A phenylalanine, its ring exposed on a strand with a glutamate next door and loops all around, is our landmark on this target, a bacterial rubredoxin-like domain-containing protein.

Here is the target: MDNKFRCKVCGYNYGDYVWGEDGKTPSFEICPCCGTTFGHEDVTIEGIQKKRRDWISGGGKWFVEKERPSNWTMEKQLNEAGIEI

And here is the nanobody we start from: QVQLVETGGGLVQPGGSLRLSCAASGFTDGNTVMGWARQVPGKGLEWVSYILYDYFPFYQDSVKGRFTISRDNAKSTVYLQMNSLKPEDTAVYYCATGRPRYPGGRNDWSWGQGTQVTVSS

Backbone model:
């Protein structure tokens, strides 16, 4: 799985580059899972960690509920993305 | 359609300053990014600085402390104050703006025609 397609905060597989092929060109698109704008909350490690803590403490709710897969769990997504909490 | 017009480029000595302006027309609501990319001779296009609708700025490392981005949402205008200019800042500077159509969607980018900045002794 190409991690360049995954939201740095929640691990959602966006299906296209979130920070460009070079990893340096934010798309400024919005993750439908955690609501992160690529190039805003995820610019620094501290920002990523803060947004992630807020998202997890809120129960891992989807920013766009209709985009949530029916058998989705936060734990499975984080594990697939290699994100340890 | 969004149209972008850059002004403020020119020739300046090292250590000098320039202020770029970019006025957008046809601009719609918030959730936009505005900013500046540059085409350095012999290199690809690179982001220099951008500013979100809530005035959150970003600067690439090579310009931090020297460049300041600002925006005036009432005028749909973004500014780039460039101080302590160096020869390596020589480039065509393009104004850009974009926003996603919806979360999970792709941005629809608009670009200006570019303004030349030349820093030469």
């Amino acid at each position: 799985m190409d991690n360049k397609f995954r939201c740095k905060v929640c691990g959602y597989n966006y299906g296209d580059y979130v920070w460009g092929e070079d990893g340096k060109t934010p798309s400024f698109e919005i993750c439908p899972c955690c609501g992160t704008t690529f190039g805003h909350e995820d610019v620094t490690i501290e920002g990523i960690q803060k947004k992630r803590r807020d998202w997890i403490s809120g129960g891992g709710k989807w920013f766009v509920e209709k985009e949530r897969p029916s058998n989705w769990t936060m734990e499975k997504q984080l594990n697939e993305a290699g994100i340890e909490i | 359609q969004v149209q972008l017009v850059e002004t403020g480029g020119g020739l300046v000595q090292p250590g000098g300053s320039l202020r770029l302006s970019c006025a957008a027309s046809g601009f719609t609501d918030g959730n936009t990014v505005m900013g500046w990319a540059r085409q350095v001779p012999g290199k690809g296009l690179e982001w220099v600085s951008y500013i979100l609708y809530d005035y959150f700025p970003f600067y690439q490392d090579s310009v931090k402390g020297r460049f300041t981005i600002s925006r005036d949402n009432a005028k749909s205008t973004v500014y780039l104050q460039m101080n302590s200019l160096k020869p390596e800042d020589t480039a065509v500077y393009y104004c850009a703006t974009g926003r996603p159509r919806y979360p999970g969607g792709r941005n629809d980018w608009s670009w200006g025609q570019g303004t030349q900045v030349t820093v030469s002794s």

Every structure and binding outcome you will meet is a prediction, with no laboratory measurement behind it. Residues are numbered sequentially along each chain, without an antibody scheme, making our landmark Phe28. Each mutant is compared with the best design so far, which I call the parent, and substitutions are always in the binder.

We begin in CDR1 with V33L. The starting design has no reliable placement on the target, so we cannot say what Val33 touches. The substitution is disfavored by the calculation. The mutant cannot be placed either, leaving no contacts to explain why.

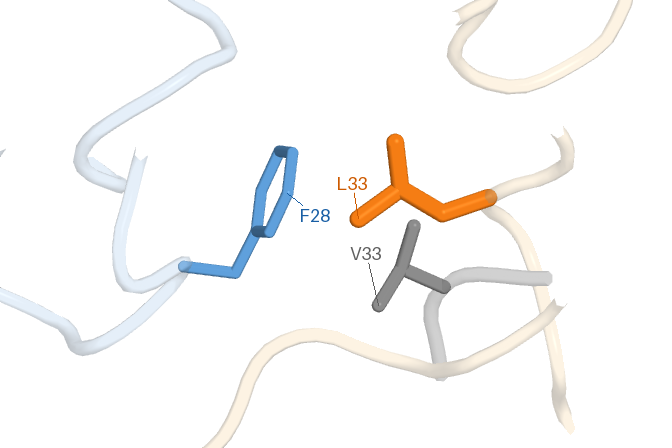
V33L near target Phe28, with the old side chain gray, the new one orange and target residues blue. Throughout, dashed lines are the polar contacts of just the one model drawn; the discussion ignores those that don't recur across predictions.

V33P tries proline in place of the same valine, whose partners remain unknown. Predicted affinity falls. There is still no dependable pose; perhaps both leucine and proline suit the local backbone less well than a beta-branched residue.

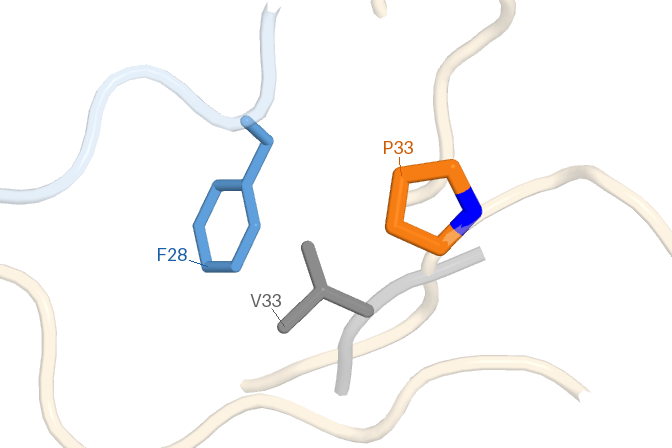
V33P beside target Phe28.

Next comes a pair, D54N in CDR2 and W109I in CDR3, at positions with no contacts we can assign. The predicted effect is negative. With the pose unresolved, we cannot separate removing a charge from removing a ring.

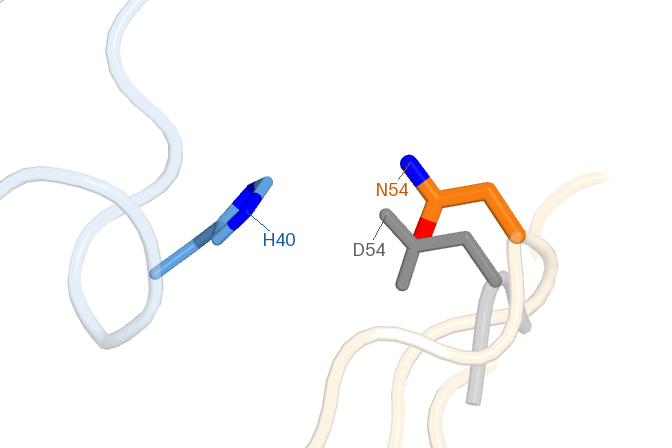
D54N with target His40.

W109D changes only that tryptophan, still without known partners, to a small acid. This is a predicted loss. Again no trustworthy complex emerges, so a need for the big ring is only a guess.

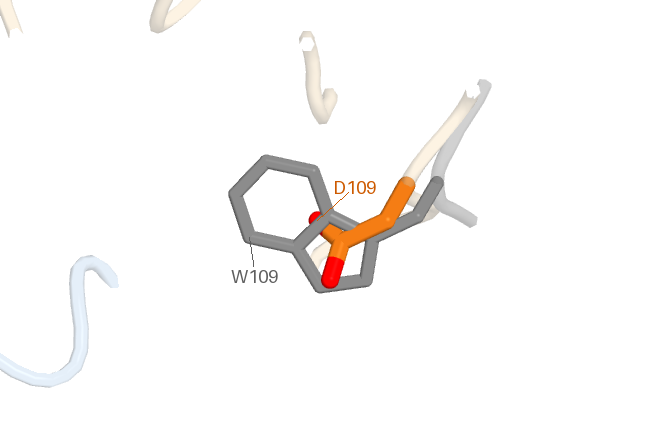
W109D, with the old binder laid onto the new pose and no target residue near enough to draw.

In CDR2, L52F exchanges a leucine of unknown contacts for an aromatic ring. Predicted affinity rises sharply, and this mutant becomes the parent. We now have a credible pose, with Phe52 nestled against the target's Phe28, Thr37, Gly39 and His40. A broad, flat ring probably covers this patch better than leucine can, especially where glycine leaves the target's backbone accessible.

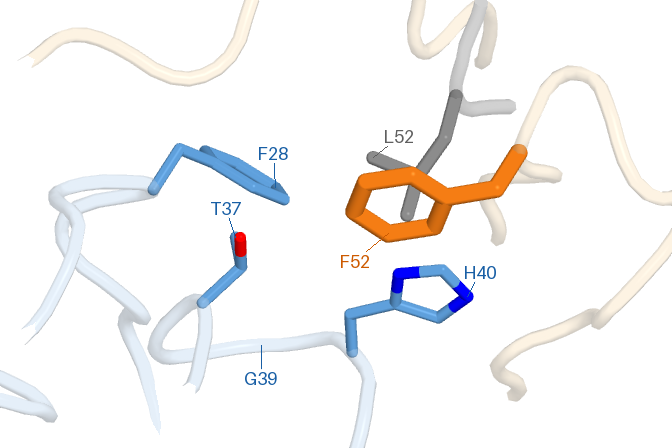
L52F among target Phe28, Thr37, Gly39 and His40.

In this parent, Trp109 leans on target Phe28, and W109A trims it to a methyl group. The calculation strongly disfavors it. The pose becomes uncertain again, suggesting that the tryptophan's large surface helps hold the nanobody in place.

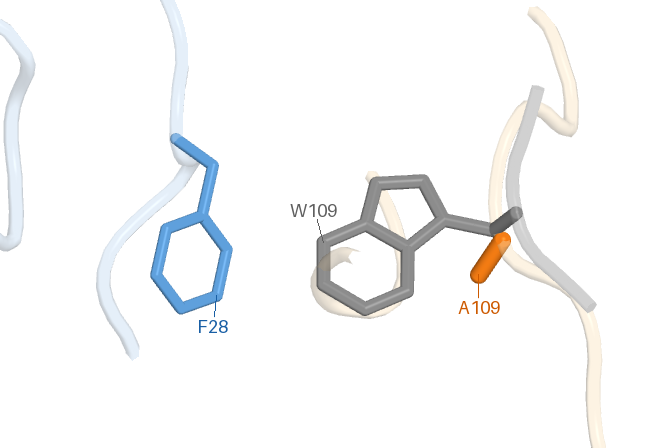
W109A laid onto the parent's pose, with target Phe28.

F52N puts a small amide where the ring meets the target's Phe28, Thr37, Gly39 and His40. The result is a large predicted loss. Asn52 hydrogen-bonds to the Gly39 backbone and still touches His40, but the binder shifts. Its Tyr53 and Phe58 find new contacts, while Trp47 leaves target Phe28 and Tyr50 loses Pro26 and its bond to Gly39. A new hydrogen bond apparently cannot repay the lost packing.

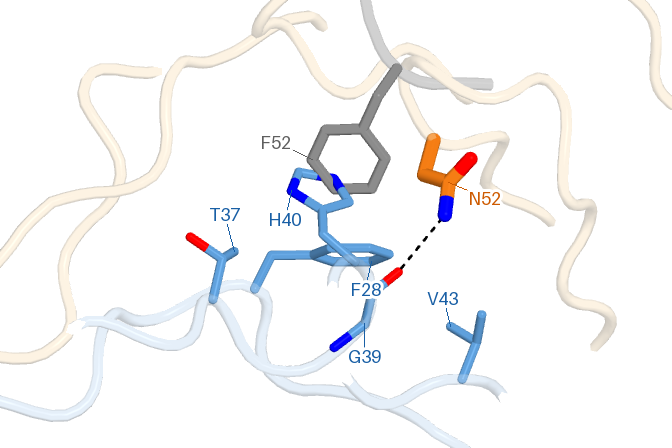
F52N with target Phe28, Thr37, Gly39, His40 and Val43.

Over in CDR3, P103R replaces a proline that rests against target Tyr14. It is predicted to improve binding, and we carry it forward. Arg103 keeps that packing and adds hydrogen bonds, from its own backbone to Tyr14 and from its side chain to the tyrosine's backbone. The binder's Tyr102 gains target Tyr14 and Pro32, although Arg101 gives up contacts with Phe28 and Glu29. Likely the freer backbone and long polar side chain let the loop settle more favorably.

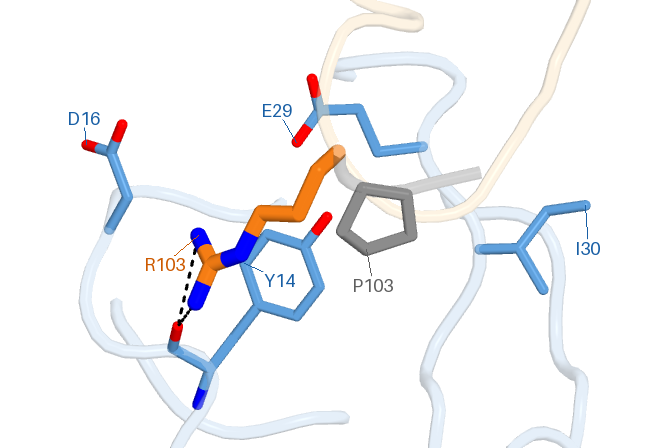
P103R with target Tyr14, Asp16, Glu29 and Ile30.

G98V adds a side chain at a CDR3 glycine that has no consistent contact with the target. Predicted affinity is essentially unchanged, so the parent stays. Val98 only grazes target Phe28, and the binder's Tyr50 stops packing against Gly39; these small effects may cancel.

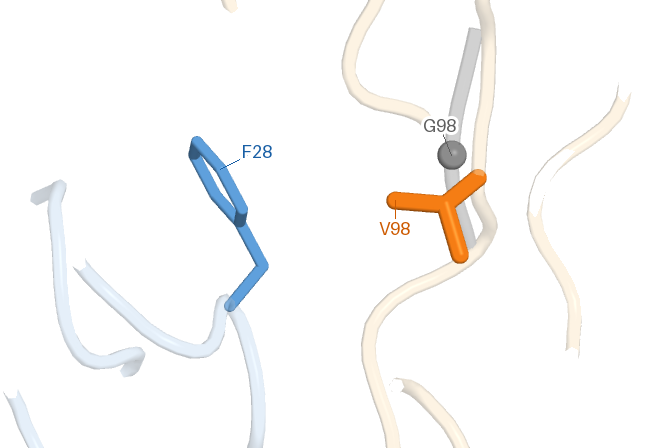
G98V next to target Phe28.

Further along the loop, G104R changes a glycine whose backbone hydrogen-bonds to target Glu29. The predicted effect is neutral, and we keep the parent. Arg104 lies against Glu29 without that bond or a salt bridge, and the binder's Val33 loses Phe28. Merely bringing opposite charges together seems to earn nothing here.

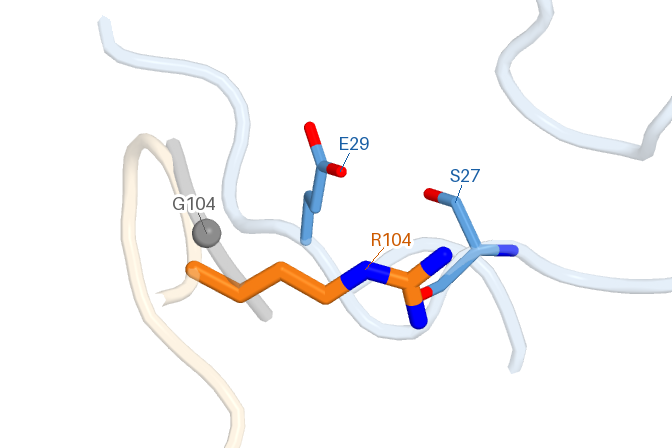
G104R with target Ser27 and Glu29.

Back in CDR2, Y50K replaces a tyrosine that covers the target's Pro26, Phe28 and Gly39 and hydrogen-bonds to the Gly39 backbone. Predicted affinity falls steeply. Lys50 reaches the Pro26 backbone and touches Phe28, but the pose moves, pulling the binder's Trp47 off Phe28 and its Phe52 off Thr37 and Gly39. A flexible chain presumably cannot brace these neighbors as the ring does.

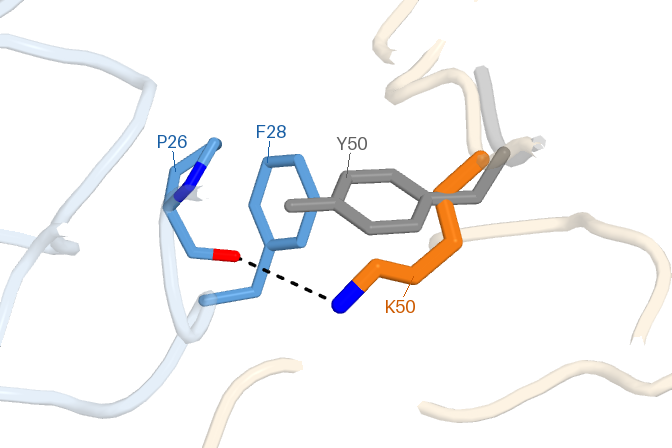
Y50K with target Pro26 and Phe28, the old binder laid onto the new pose.

Now take F52H together with D54T. Phe52 spans its patch around target Phe28, while Asp54 hydrogen-bonds to target His40. The pair is predicted to impair binding severely. His52 retains only His40, which Thr54 scarcely reaches; the binder's Tyr50 loses packing on Gly39, though Phe58 picks up target Trp19. Histidine may be too small and polar here, but either substitution could contribute.

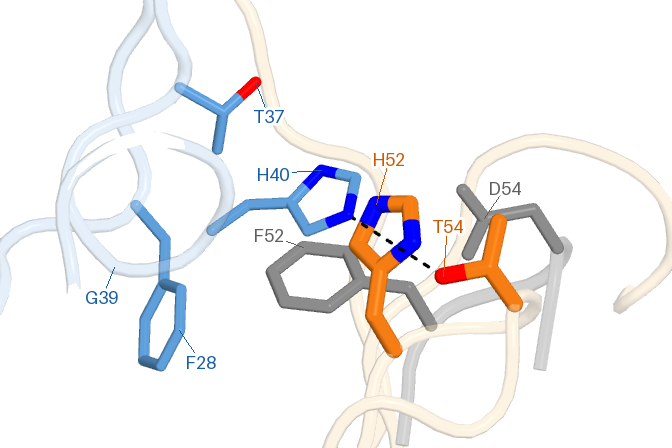
F52H and D54T with target Phe28, Thr37, Gly39 and His40.

Another CDR2 pair, Y50L and F56P, changes the tyrosine over target Pro26, Phe28 and Gly39 and a phenylalanine against target His40. This mutant is disfavored by the calculation. Leu50 keeps only Phe28, and Pro56 has no lasting partner. The binder's Phe58 gains target Lys24, Thr25 and Pro26, but Trp47 and Phe52 lose the same contacts as with Y50K. That echo hints at the missing tyrosine without clearing the proline.

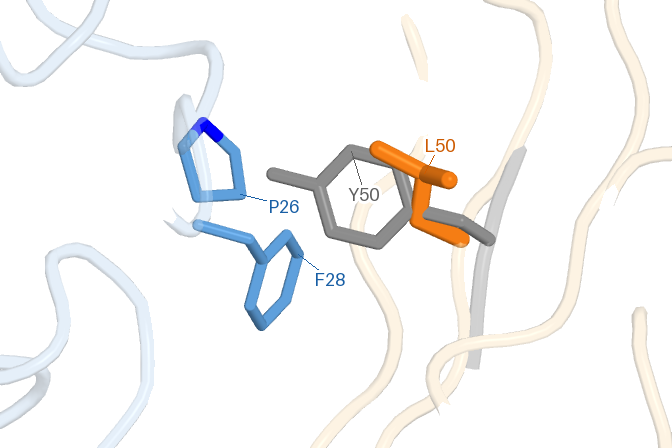
Y50L with target Pro26 and Phe28, the old binder superimposed on the new pose.

P100F enlarges a CDR3 proline that sits against the target's Ile30 and Thr37. The predicted effect is strongly negative. Phe100 keeps those partners and adds Phe28, so the contacts do not explain the result. Possibly the loop needs proline's rigidity, or the larger ring crowds the site.

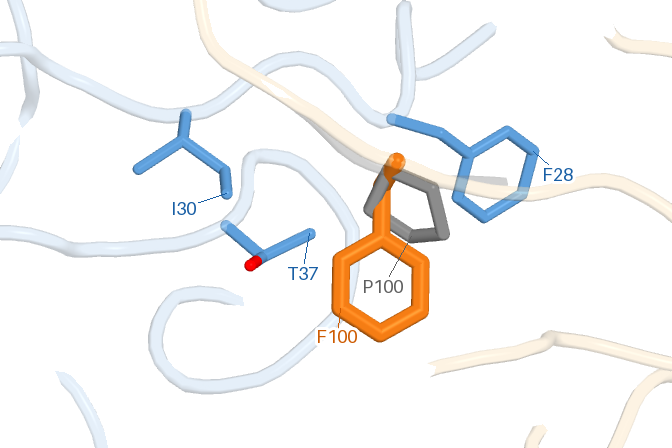
P100F among target Phe28, Ile30 and Thr37.

With D54S, we shorten the aspartate that hydrogen-bonds to target His40 and remove its charge. We get a predicted loss. Ser54 makes no persistent contact, and nothing else changes at the interface, which suggests that the carboxylate's bond to the histidine is worth having.

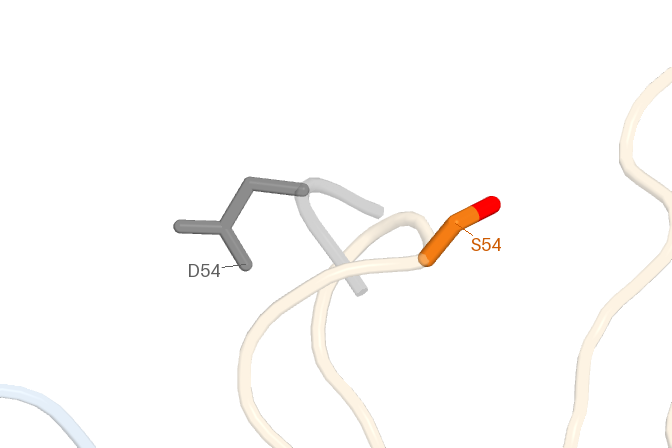
D54S, with the old binder laid onto the new pose and no target residue within drawing range.

R103T swaps the arginine bonded to target Tyr14 for a short polar residue. Predicted affinity drops. Thr103 turns to target Glu29, packing there and hydrogen-bonding through both backbone and side chain. Tyr14 appears to be the more valuable partner, and arginine engages it more fully than either threonine or proline.

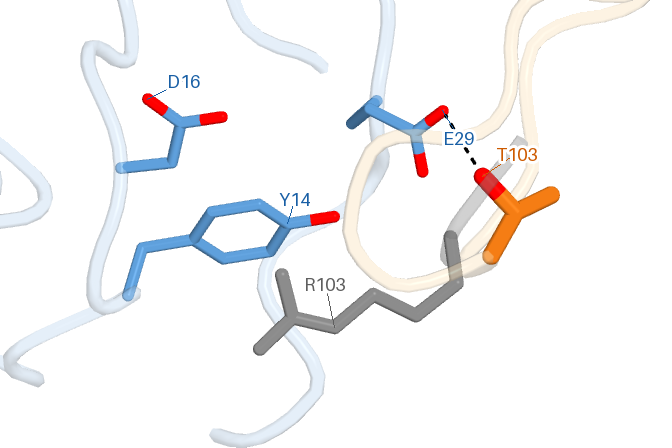
R103T with target Tyr14, Asp16 and Glu29.

V33I and F56K arrive together, changing a valine on target Phe28 and a phenylalanine on target His40. They are predicted to impair binding. Ile33 still meets Phe28, Lys56 trades packing for a hydrogen bond to the His40 backbone, and the binder's Tyr50 loses packing on Gly39. Uncovering the histidine may be costly, though extra bulk at position 33 could also matter.

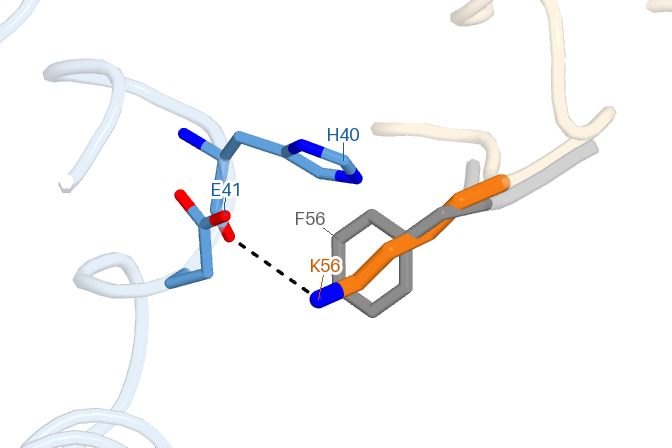
F56K beside target His40 and Glu41.

G98V returns, this time with G105A in the same loop. Gly98 has no regular partner, while the Gly105 backbone hydrogen-bonds to target Glu29. The combination is favored by the calculation and becomes the parent. Val98 now packs against target Phe28, and Ala105 keeps the backbone bond while adding packing on Glu29. Since G98V alone is neutral, the alanine seems to matter, perhaps by stiffening the loop, but we cannot tell whether it needs the valine.

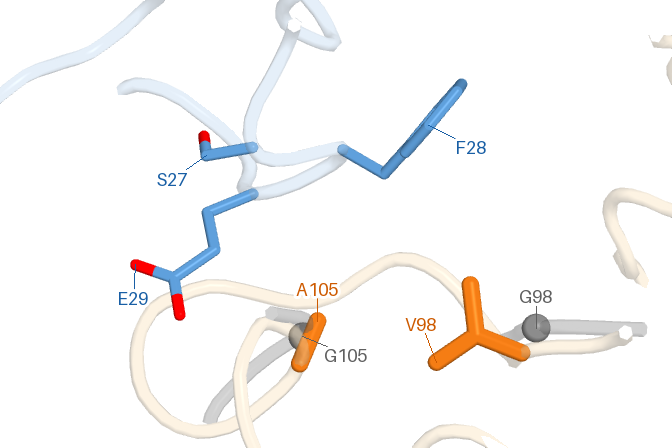
G105A and G98V with target Ser27, Phe28 and Glu29.

That mutant is our best design overall. It carries L52F, G98V, P103R and G105A, has a confidently modelled interface, and represents a large predicted gain over the start.

Here is its sequence: QVQLVETGGGLVQPGGSLRLSCAASGFTDGNTVMGWARQVPGKGLEWVSYIFYDYFPFYQDSVKGRFTISRDNAKSTVYLQMNSLKPEDTAVYYCATVRPRYRGARNDWSWGQGTQVTVSS

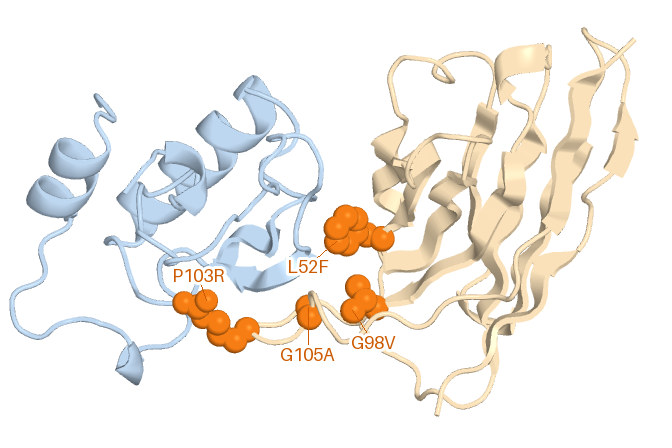
The whole final complex, with the target pale blue, the binder pale orange and side chains that differ from the start as orange spheres.

So what does this target want? The predictions favor a nonpolar collar around its Phe28, built from the binder's Val33, Trp47, Tyr50, Phe52, Val98 and Trp109. The strongest evidence is for aromatics: tyrosine at 50, which also bonds to the target's Gly39 backbone, phenylalanine at 52 and tryptophan at 109. Beside that collar, target His40 is best served by aspartate at 54 and, less certainly, phenylalanine at 56.

Along CDR3, the predictions favor proline at 100, a long hydrogen-bonding arginine at 103 for target Tyr14, and small residues at 104 and 105 that offer their backbones to Glu29, with Ala105 accompanied by Val98. The final model also has the binder's Arg101 pairing backbones with Ile30, Tyr102 bonding to Glu67, and Arg106 forming salt bridges with Asp16 and Glu29, though no mutant tests those positions.

What the calculations advise against is trading the central rings for small or charged side chains, putting a bulky ring at 100, or giving up broad packing for the sake of a new hydrogen bond.